Computed effects of sequence changes in a nanobody against a MaoC family dehydratase

The surface covered by the nanobody is a patch of strands and loops, with one edge of a helix, on a MaoC family dehydratase from Pseudorhodobacter sp. The binding effects were predicted by scoring interfaces built by a model; neither the structures nor the outcomes were measured.

Target sequence: MTRLLPPGLHLYDALQPGDYFDTNTAQITAAMIRTFADLTGDRFDIHISDEGAQAHGFPAQVAHGLLVLSVIEGLKASAPVQLNSFASLGWTWQFMRPVLAGDTVQCRIALLNKRRAGPMSGLLTLQVTARNQHGHTVQQGETRLMVHGAVAGALMPATAFNV
Starting nanobody sequence, the first parent sequence: QVQLVESGGGLVQPGGSLRLSCAASGFNIKDYLLYWVRQAPGKGPEWLSHMNQLGGDAKYTDSVKGRFTISRDNAKNTLYLQMNSLKPDDTAVYYCVAARGGRTIKLYWGQGTQVTVSS

Both chains are numbered sequentially as shown, so the nanobody positions do not follow a standard antibody scheme. On the target, the patch combined a proline-rich loop (P6, P7, G8), polar and charged strand residues (Y20, D22, Q106, R108), the loop T23 to T25, and a short stretch around S78 and P80. In the starting model, Y35 of CDR1, W47 of the framework, and A99 and L107 of CDR3 lay against the proline-rich loop. CDR2 faced the polar strands through H50, N52, Q53, L54 and K59. L33 of CDR1 touched D22 and P80, I105 of CDR3 also touched P80, and the backbones of G101 and G102 hydrogen-bonded to target N24 and S78. Each mutant below was compared with the parent sequence current at that point.

1. The L54Y mutant altered the tip of CDR2 and was predicted to bind much worse than the parent sequence, which was kept. L54 had rested against T25, Q106 and Q133 of the target. Y54 kept those neighbors, added T104 and N132, and formed hydrogen bonds with T104 and with the backbone of T104 and V105. Elsewhere, however, binder residue N52 lost both its hydrogen bond and its packing with D22. The larger aromatic side chain may have been accommodated only at the expense of that polar contact, so a longer list of contacts did not mean a better interface.

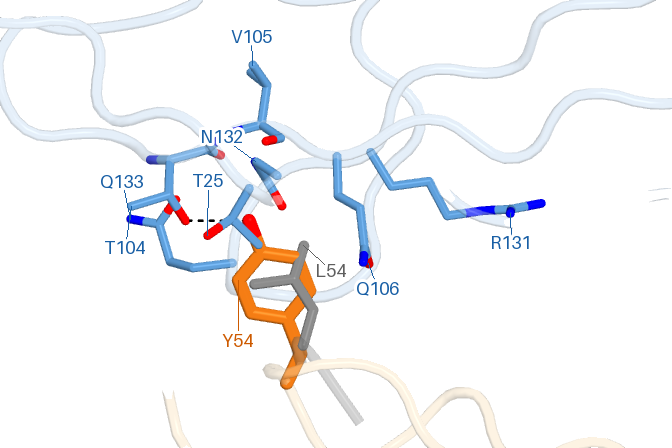
Close-up of L54Y near target residues T25, T104, Q106, N132 and Q133, with the old side chain in gray, the new one in orange and the target's residues in blue. In every panel, a dashed line is a polar contact in that particular model; only those that persist from model to model count as bonds in the text.

2. The G101F mutant placed a large aromatic side chain in CDR3 and was predicted to weaken binding severely; the parent sequence was retained. G101 had no side chain to offer, but its backbone hydrogen-bonded to N24 of the target. The model could not place the mutant with confidence, so no new contacts can be described. A plausible reason is size: phenylalanine needs room that glycine does not, at a point where the backbone itself met the target.

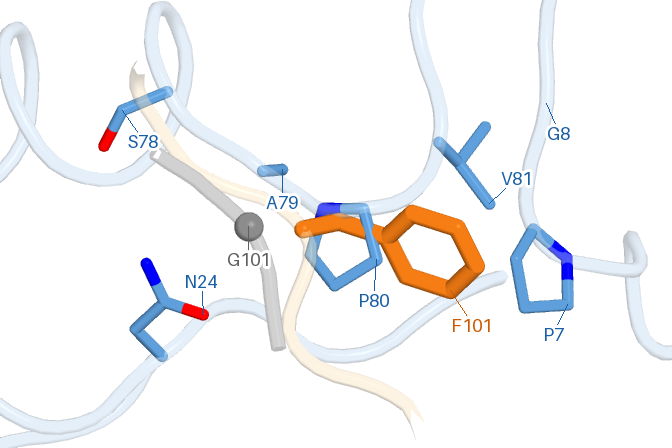
Close-up of G101F laid onto the earlier design's pose, near target residues N24, S78, A79 and P80.

3. The Y35V mutant changed a CDR1 residue facing the proline-rich loop and was predicted to be strongly damaging. The parent sequence was left as it was. Y35 had lain against L4 and P7 of the target, where an aromatic ring can cover greasy and proline surfaces well. Valine is smaller and has no ring, which probably left this area poorly covered, although the mutant had no reliable modelled position from which to check.

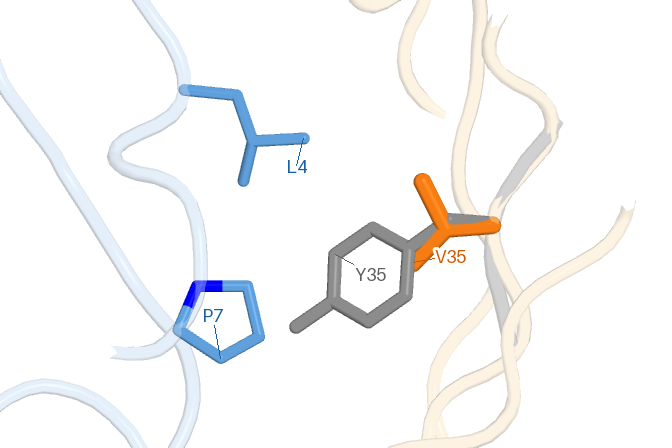
Close-up of Y35V laid onto the earlier design's pose, near target residues L4 and P7.

4. The Y35L mutant, at the same CDR1 position, was likewise predicted to bind far more weakly, and it was not carried forward. The contacts at stake were again those of Y35 with target residues L4 and P7. Leucine is bulkier than valine and just as hydrophobic, yet the model again gave no dependable placement. Greasiness alone therefore seemed insufficient here, which suggests that the aromatic ring of tyrosine, its hydroxyl group, or both mattered.

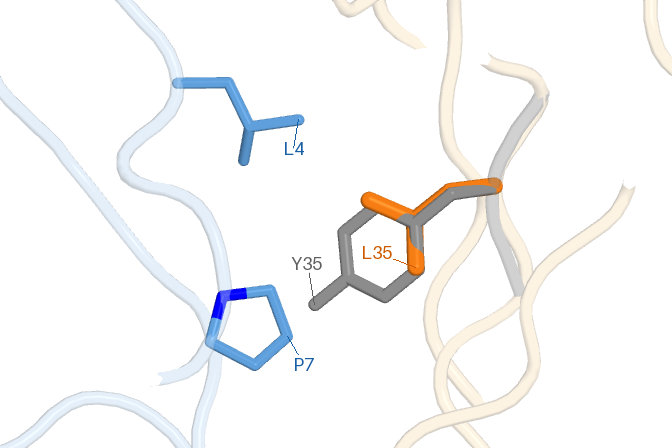
Close-up of Y35L laid onto the earlier design's pose, near target residues L4 and P7.

5. The N52L mutant swapped a polar CDR2 residue for a hydrophobic one and was predicted to diminish binding, so the parent sequence stood. N52 had both touched and hydrogen-bonded to D22 and Q106 of the target. L52 still touched the two residues but could no longer form the hydrogen bonds, and a new contact between binder residue I105 and target G8 did not make up the difference. The likely reason is polarity: a leucine side chain cannot satisfy an acid and an amide.

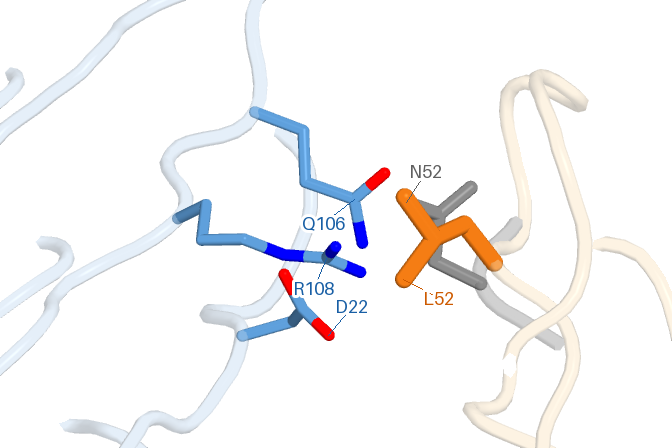
Close-up of N52L near target residues D22, Q106 and R108.

6. The L54M mutant returned to the tip of CDR2 and was predicted to be tolerated, with binding essentially unchanged; the parent sequence was not replaced. M54 kept the contacts of L54 with T25, Q106 and Q133 and also reached T104, V105 and N132. Both side chains are hydrophobic and of similar size, which probably explains the small effect. The additional neighbors brought no predicted gain.

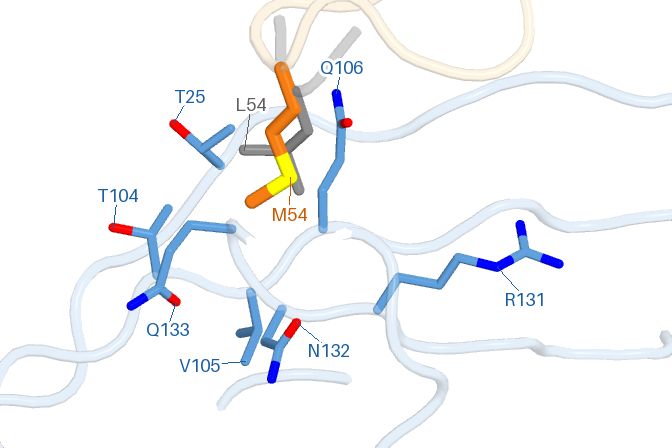
Close-up of L54M near target residues T25, T104, V105, Q106, N132 and Q133.

7. The L33A mutant shortened a CDR1 side chain and was predicted to bind much worse, leaving the parent sequence in place. L33 had bridged D22 and P80 of the target. Alanine is probably too short to reach what leucine reached, but the mutant could not be positioned with confidence, so this rests on size alone.

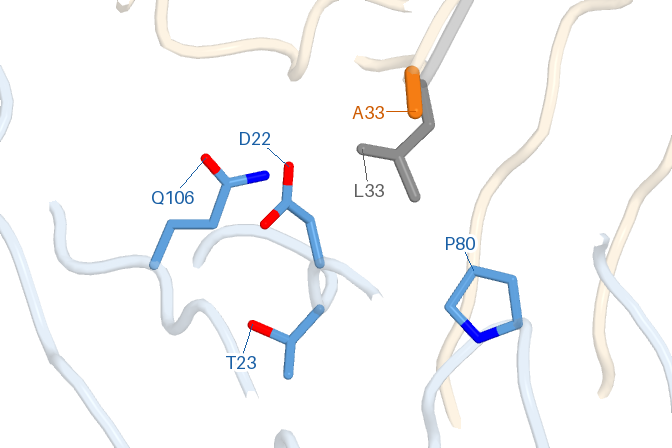
Close-up of L33A laid onto the earlier design's pose, near target residues D22, T23, P80 and Q106.

8. The L33Q mutant, at the same CDR1 position, was predicted to bind better, and it became the new parent sequence. Where L33 had touched D22 and P80, the side chain of Q33 hydrogen-bonded to the backbone of D22 and T23 while still lying against D22. The contact with P80 was given up. Binder residue H50 shifted as well: it lost its hydrogen bonds to D22 and R108 and its contact with Y20, but now touched D22. I105 gained a contact with G8. The gain is best read as a long polar side chain suiting a polar stretch of the target, at a net benefit despite the losses at H50.

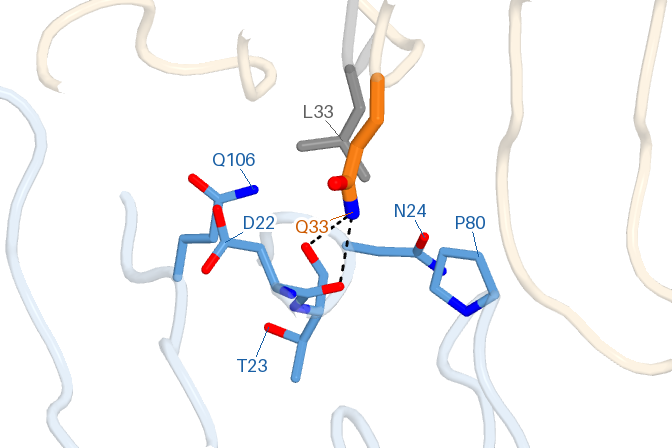
Close-up of L33Q near target residues D22, T23, N24, P80 and Q106.

9. The Q53N mutant shortened a CDR2 amide by one carbon and was predicted to strengthen binding; N53 was carried forward alongside Q33. Q53 had touched T25 and hydrogen-bonded to Q106 of the target. N53 kept the hydrogen bond but lost the contact with T25. Around it, H50 gained a hydrogen bond to Y20, and L54 came to rest against T104 and V105. The shorter side chain may have let CDR2 settle more closely, since the new contacts came from its neighbors.

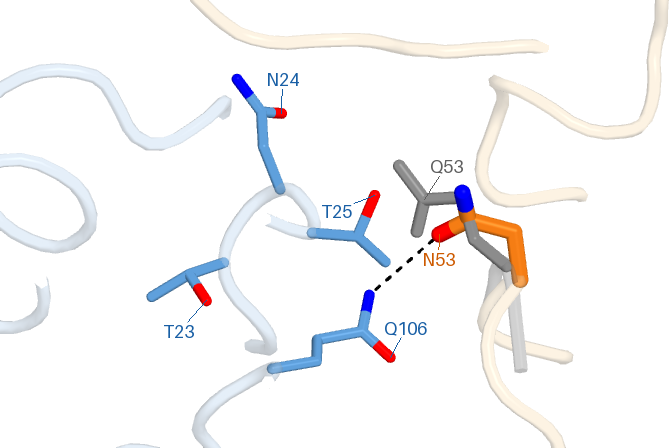
Close-up of Q53N near target residues T23, N24, T25 and Q106.

10. The G101L mutant introduced a branched hydrophobic side chain in CDR3 and was predicted to be highly damaging, so the parent sequence did not change. The contact at risk was the hydrogen bond from the backbone of G101 to target N24. As with phenylalanine at this position, the model found no trustworthy placement. Leucine is smaller than phenylalanine, which suggests that the difficulty lay in having a sizeable side chain at all and not in aromaticity.

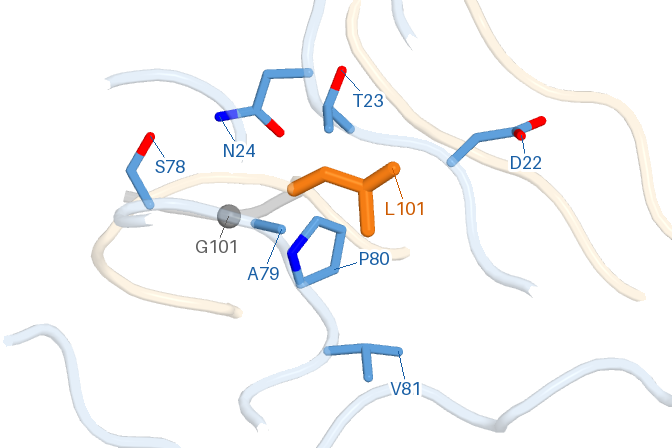
Close-up of G101L laid onto the earlier design's pose, near target residues N24, S78, A79 and P80.

11. The Y35W/G101M mutant joined a CDR1 change to a CDR3 change and was predicted to bind far worse; neither change was kept. Y35 had touched L4 and P7 of the target, and the backbone of G101 had hydrogen-bonded to N24. Neither new residue could be placed reliably. Methionine at 101 again put bulk where glycine had been, in keeping with the earlier mutants there, but the pair does not show how much harm, if any, came from tryptophan at 35.

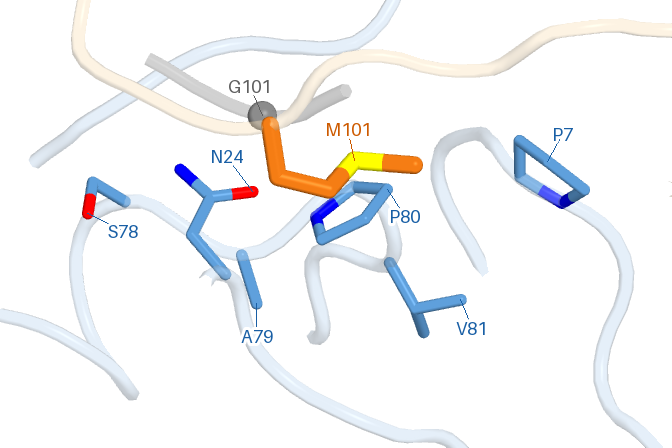
Close-up of G101M, from the Y35W/G101M mutant, laid onto the earlier design's pose, near target residues P7, N24, S78 and P80.

12. The I105F mutant enlarged a hydrophobic CDR3 residue and was predicted to weaken binding, and the parent sequence was retained. I105 had rested against G8 and P80 of the target. F105 kept P80 and exchanged G8 for P7, so it remained in a hydrophobic setting. The ring may simply have been too large for the space, though the contacts alone do not settle the matter.

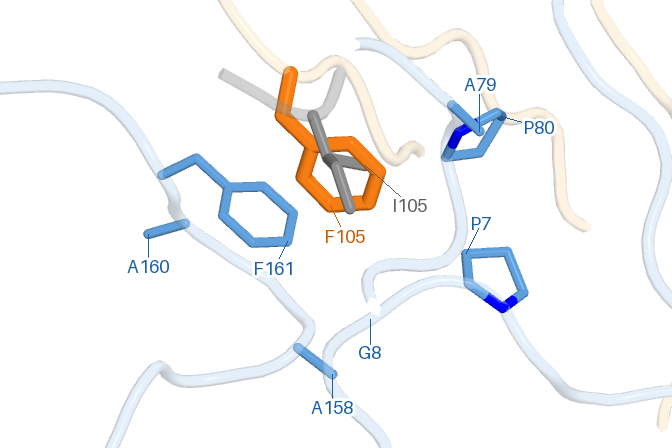
Close-up of I105F near target residues P7, G8, A79 and P80.

13. The R103T mutant replaced a charged CDR3 residue with a small polar one and was predicted to be severely damaging; R103 stayed. In the parent model, R103 made only a marginal contact with N162 of the target, and the mutant had no confident placement. Such a large predicted loss is not explained by the contacts.

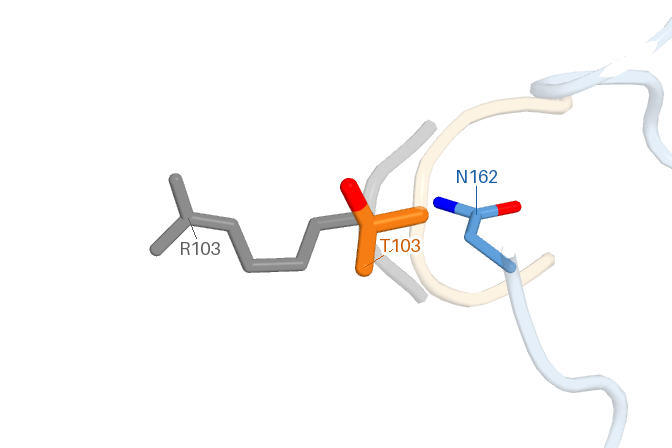
Close-up of R103T laid onto the earlier design's pose, near target residue N162.

14. The N52S/I105V mutant trimmed one residue in CDR2 and one in CDR3, and it was predicted to bind much more weakly, so both changes were dropped. S52 kept the hydrogen bond to target Q106 but lost the contact and hydrogen bond with D22. V105 kept P80 but lost G8. Nearby, H50 lost its hydrogen bond to Y20, and L54 its contact with V105. Both new side chains are smaller, and the reduced reach probably hurt, but the contributions of the two changes cannot be separated.

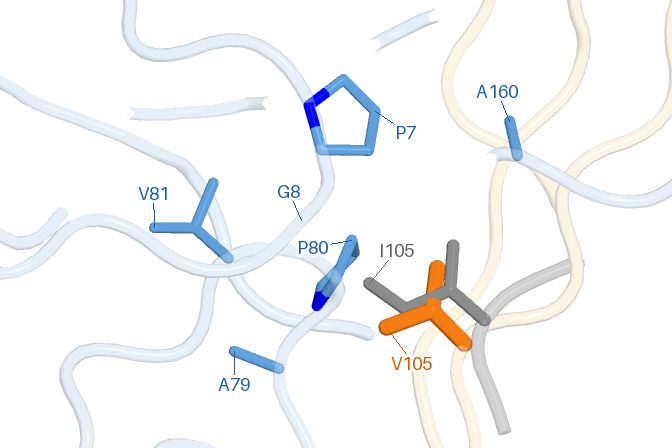
Close-up of I105V, from the N52S/I105V mutant, near target residues P7, G8, A79 and P80.

15. The K59M/I105L mutant combined a CDR2 change with a CDR3 change and was predicted to boost binding; both were taken into the parent sequence. K59 had touched Y20 and R108 of the target, with its positive charge close to that of R108. M59 touched T2 and Y20 instead. L105 kept the contact with P80 and exchanged G8 for P7. In addition, H50 regained its contact with Y20, while N53 touched T25 and added a backbone hydrogen bond to Q106. Relief of the charge repulsion is a reasonable partial explanation, but the two changes were not tested apart.

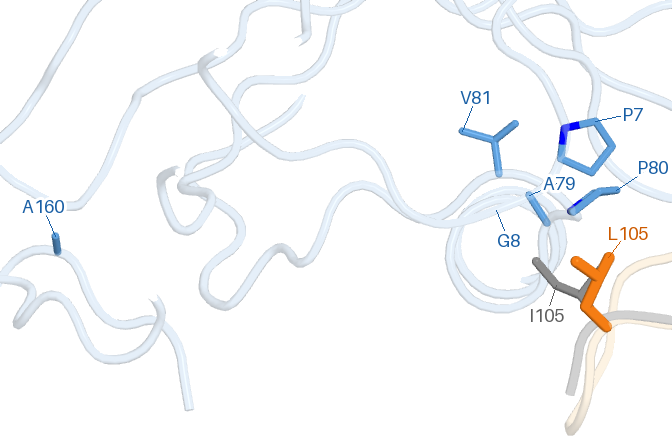
Close-up of I105L, from the K59M/I105L mutant, near target residues P7, G8, A79 and P80.

16. The Y35R mutant put a positive charge in CDR1 and was predicted to bind far worse than the parent sequence, which therefore stood. Y35 still lay against L4 and P7 of the target. Arginine is long enough to span a similar distance, but its charge is a poor match for a leucine and a proline. The mutant was not placed with confidence, so its actual surroundings remain unknown.

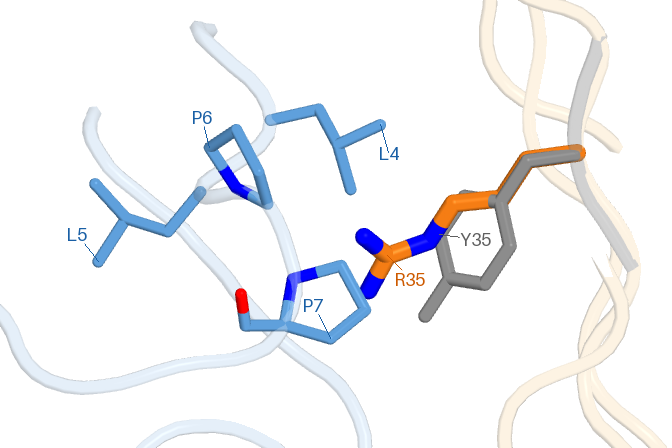
Close-up of Y35R laid onto the earlier design's pose, near target residues L4, L5, P6 and P7.

The best design overall carried L33Q, Q53N, K59M and I105L, and was predicted to bind far better than the starting nanobody, with a confidently modelled interface.

Final nanobody sequence: QVQLVESGGGLVQPGGSLRLSCAASGFNIKDYQLYWVRQAPGKGPEWLSHMNNLGGDAMYTDSVKGRFTISRDNAKNTLYLQMNSLKPDDTAVYYCVAARGGRTLKLYWGQGTQVTVSS

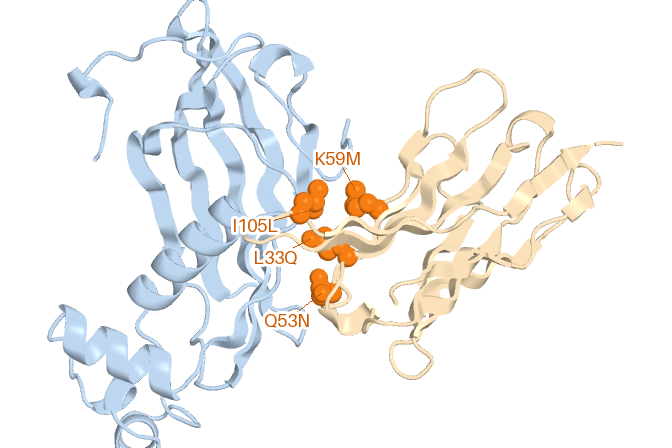
The whole final complex, with the target in pale blue, the binder in pale orange and the side chains that differ from the start as orange spheres.

Taken together, the predictions favor a binder that treats this surface as two regions. Against the proline-rich loop and L4, they favor tyrosine at 35: valine, leucine and arginine were all predicted to be strongly damaging, while tryptophan was tried only alongside G101M. W47, A99 and L107 also touched P7 but were never varied, so their importance is presumed. At 105, a mid-sized aliphatic residue is favored over phenylalanine; leucine did well, but only together with K59M, and valine did badly only together with N52S.

Against the polar strands, the predictions favor side chains that can hydrogen-bond. Glutamine at 33 suited D22 and T23 better than leucine, and alanine did poorly. Asparagine at 52 is preferred for its contacts with D22 and Q106, and asparagine at 53 over glutamine. At 54, leucine or methionine served about equally well, whereas tyrosine did not. An uncharged side chain at 59, near R108, looks promising but was not isolated.

Glycine at 101 is best left alone, since every larger residue tried there accompanied a large predicted loss, although methionine was not tested by itself. R103 is also best kept, for reasons the contacts do not reveal.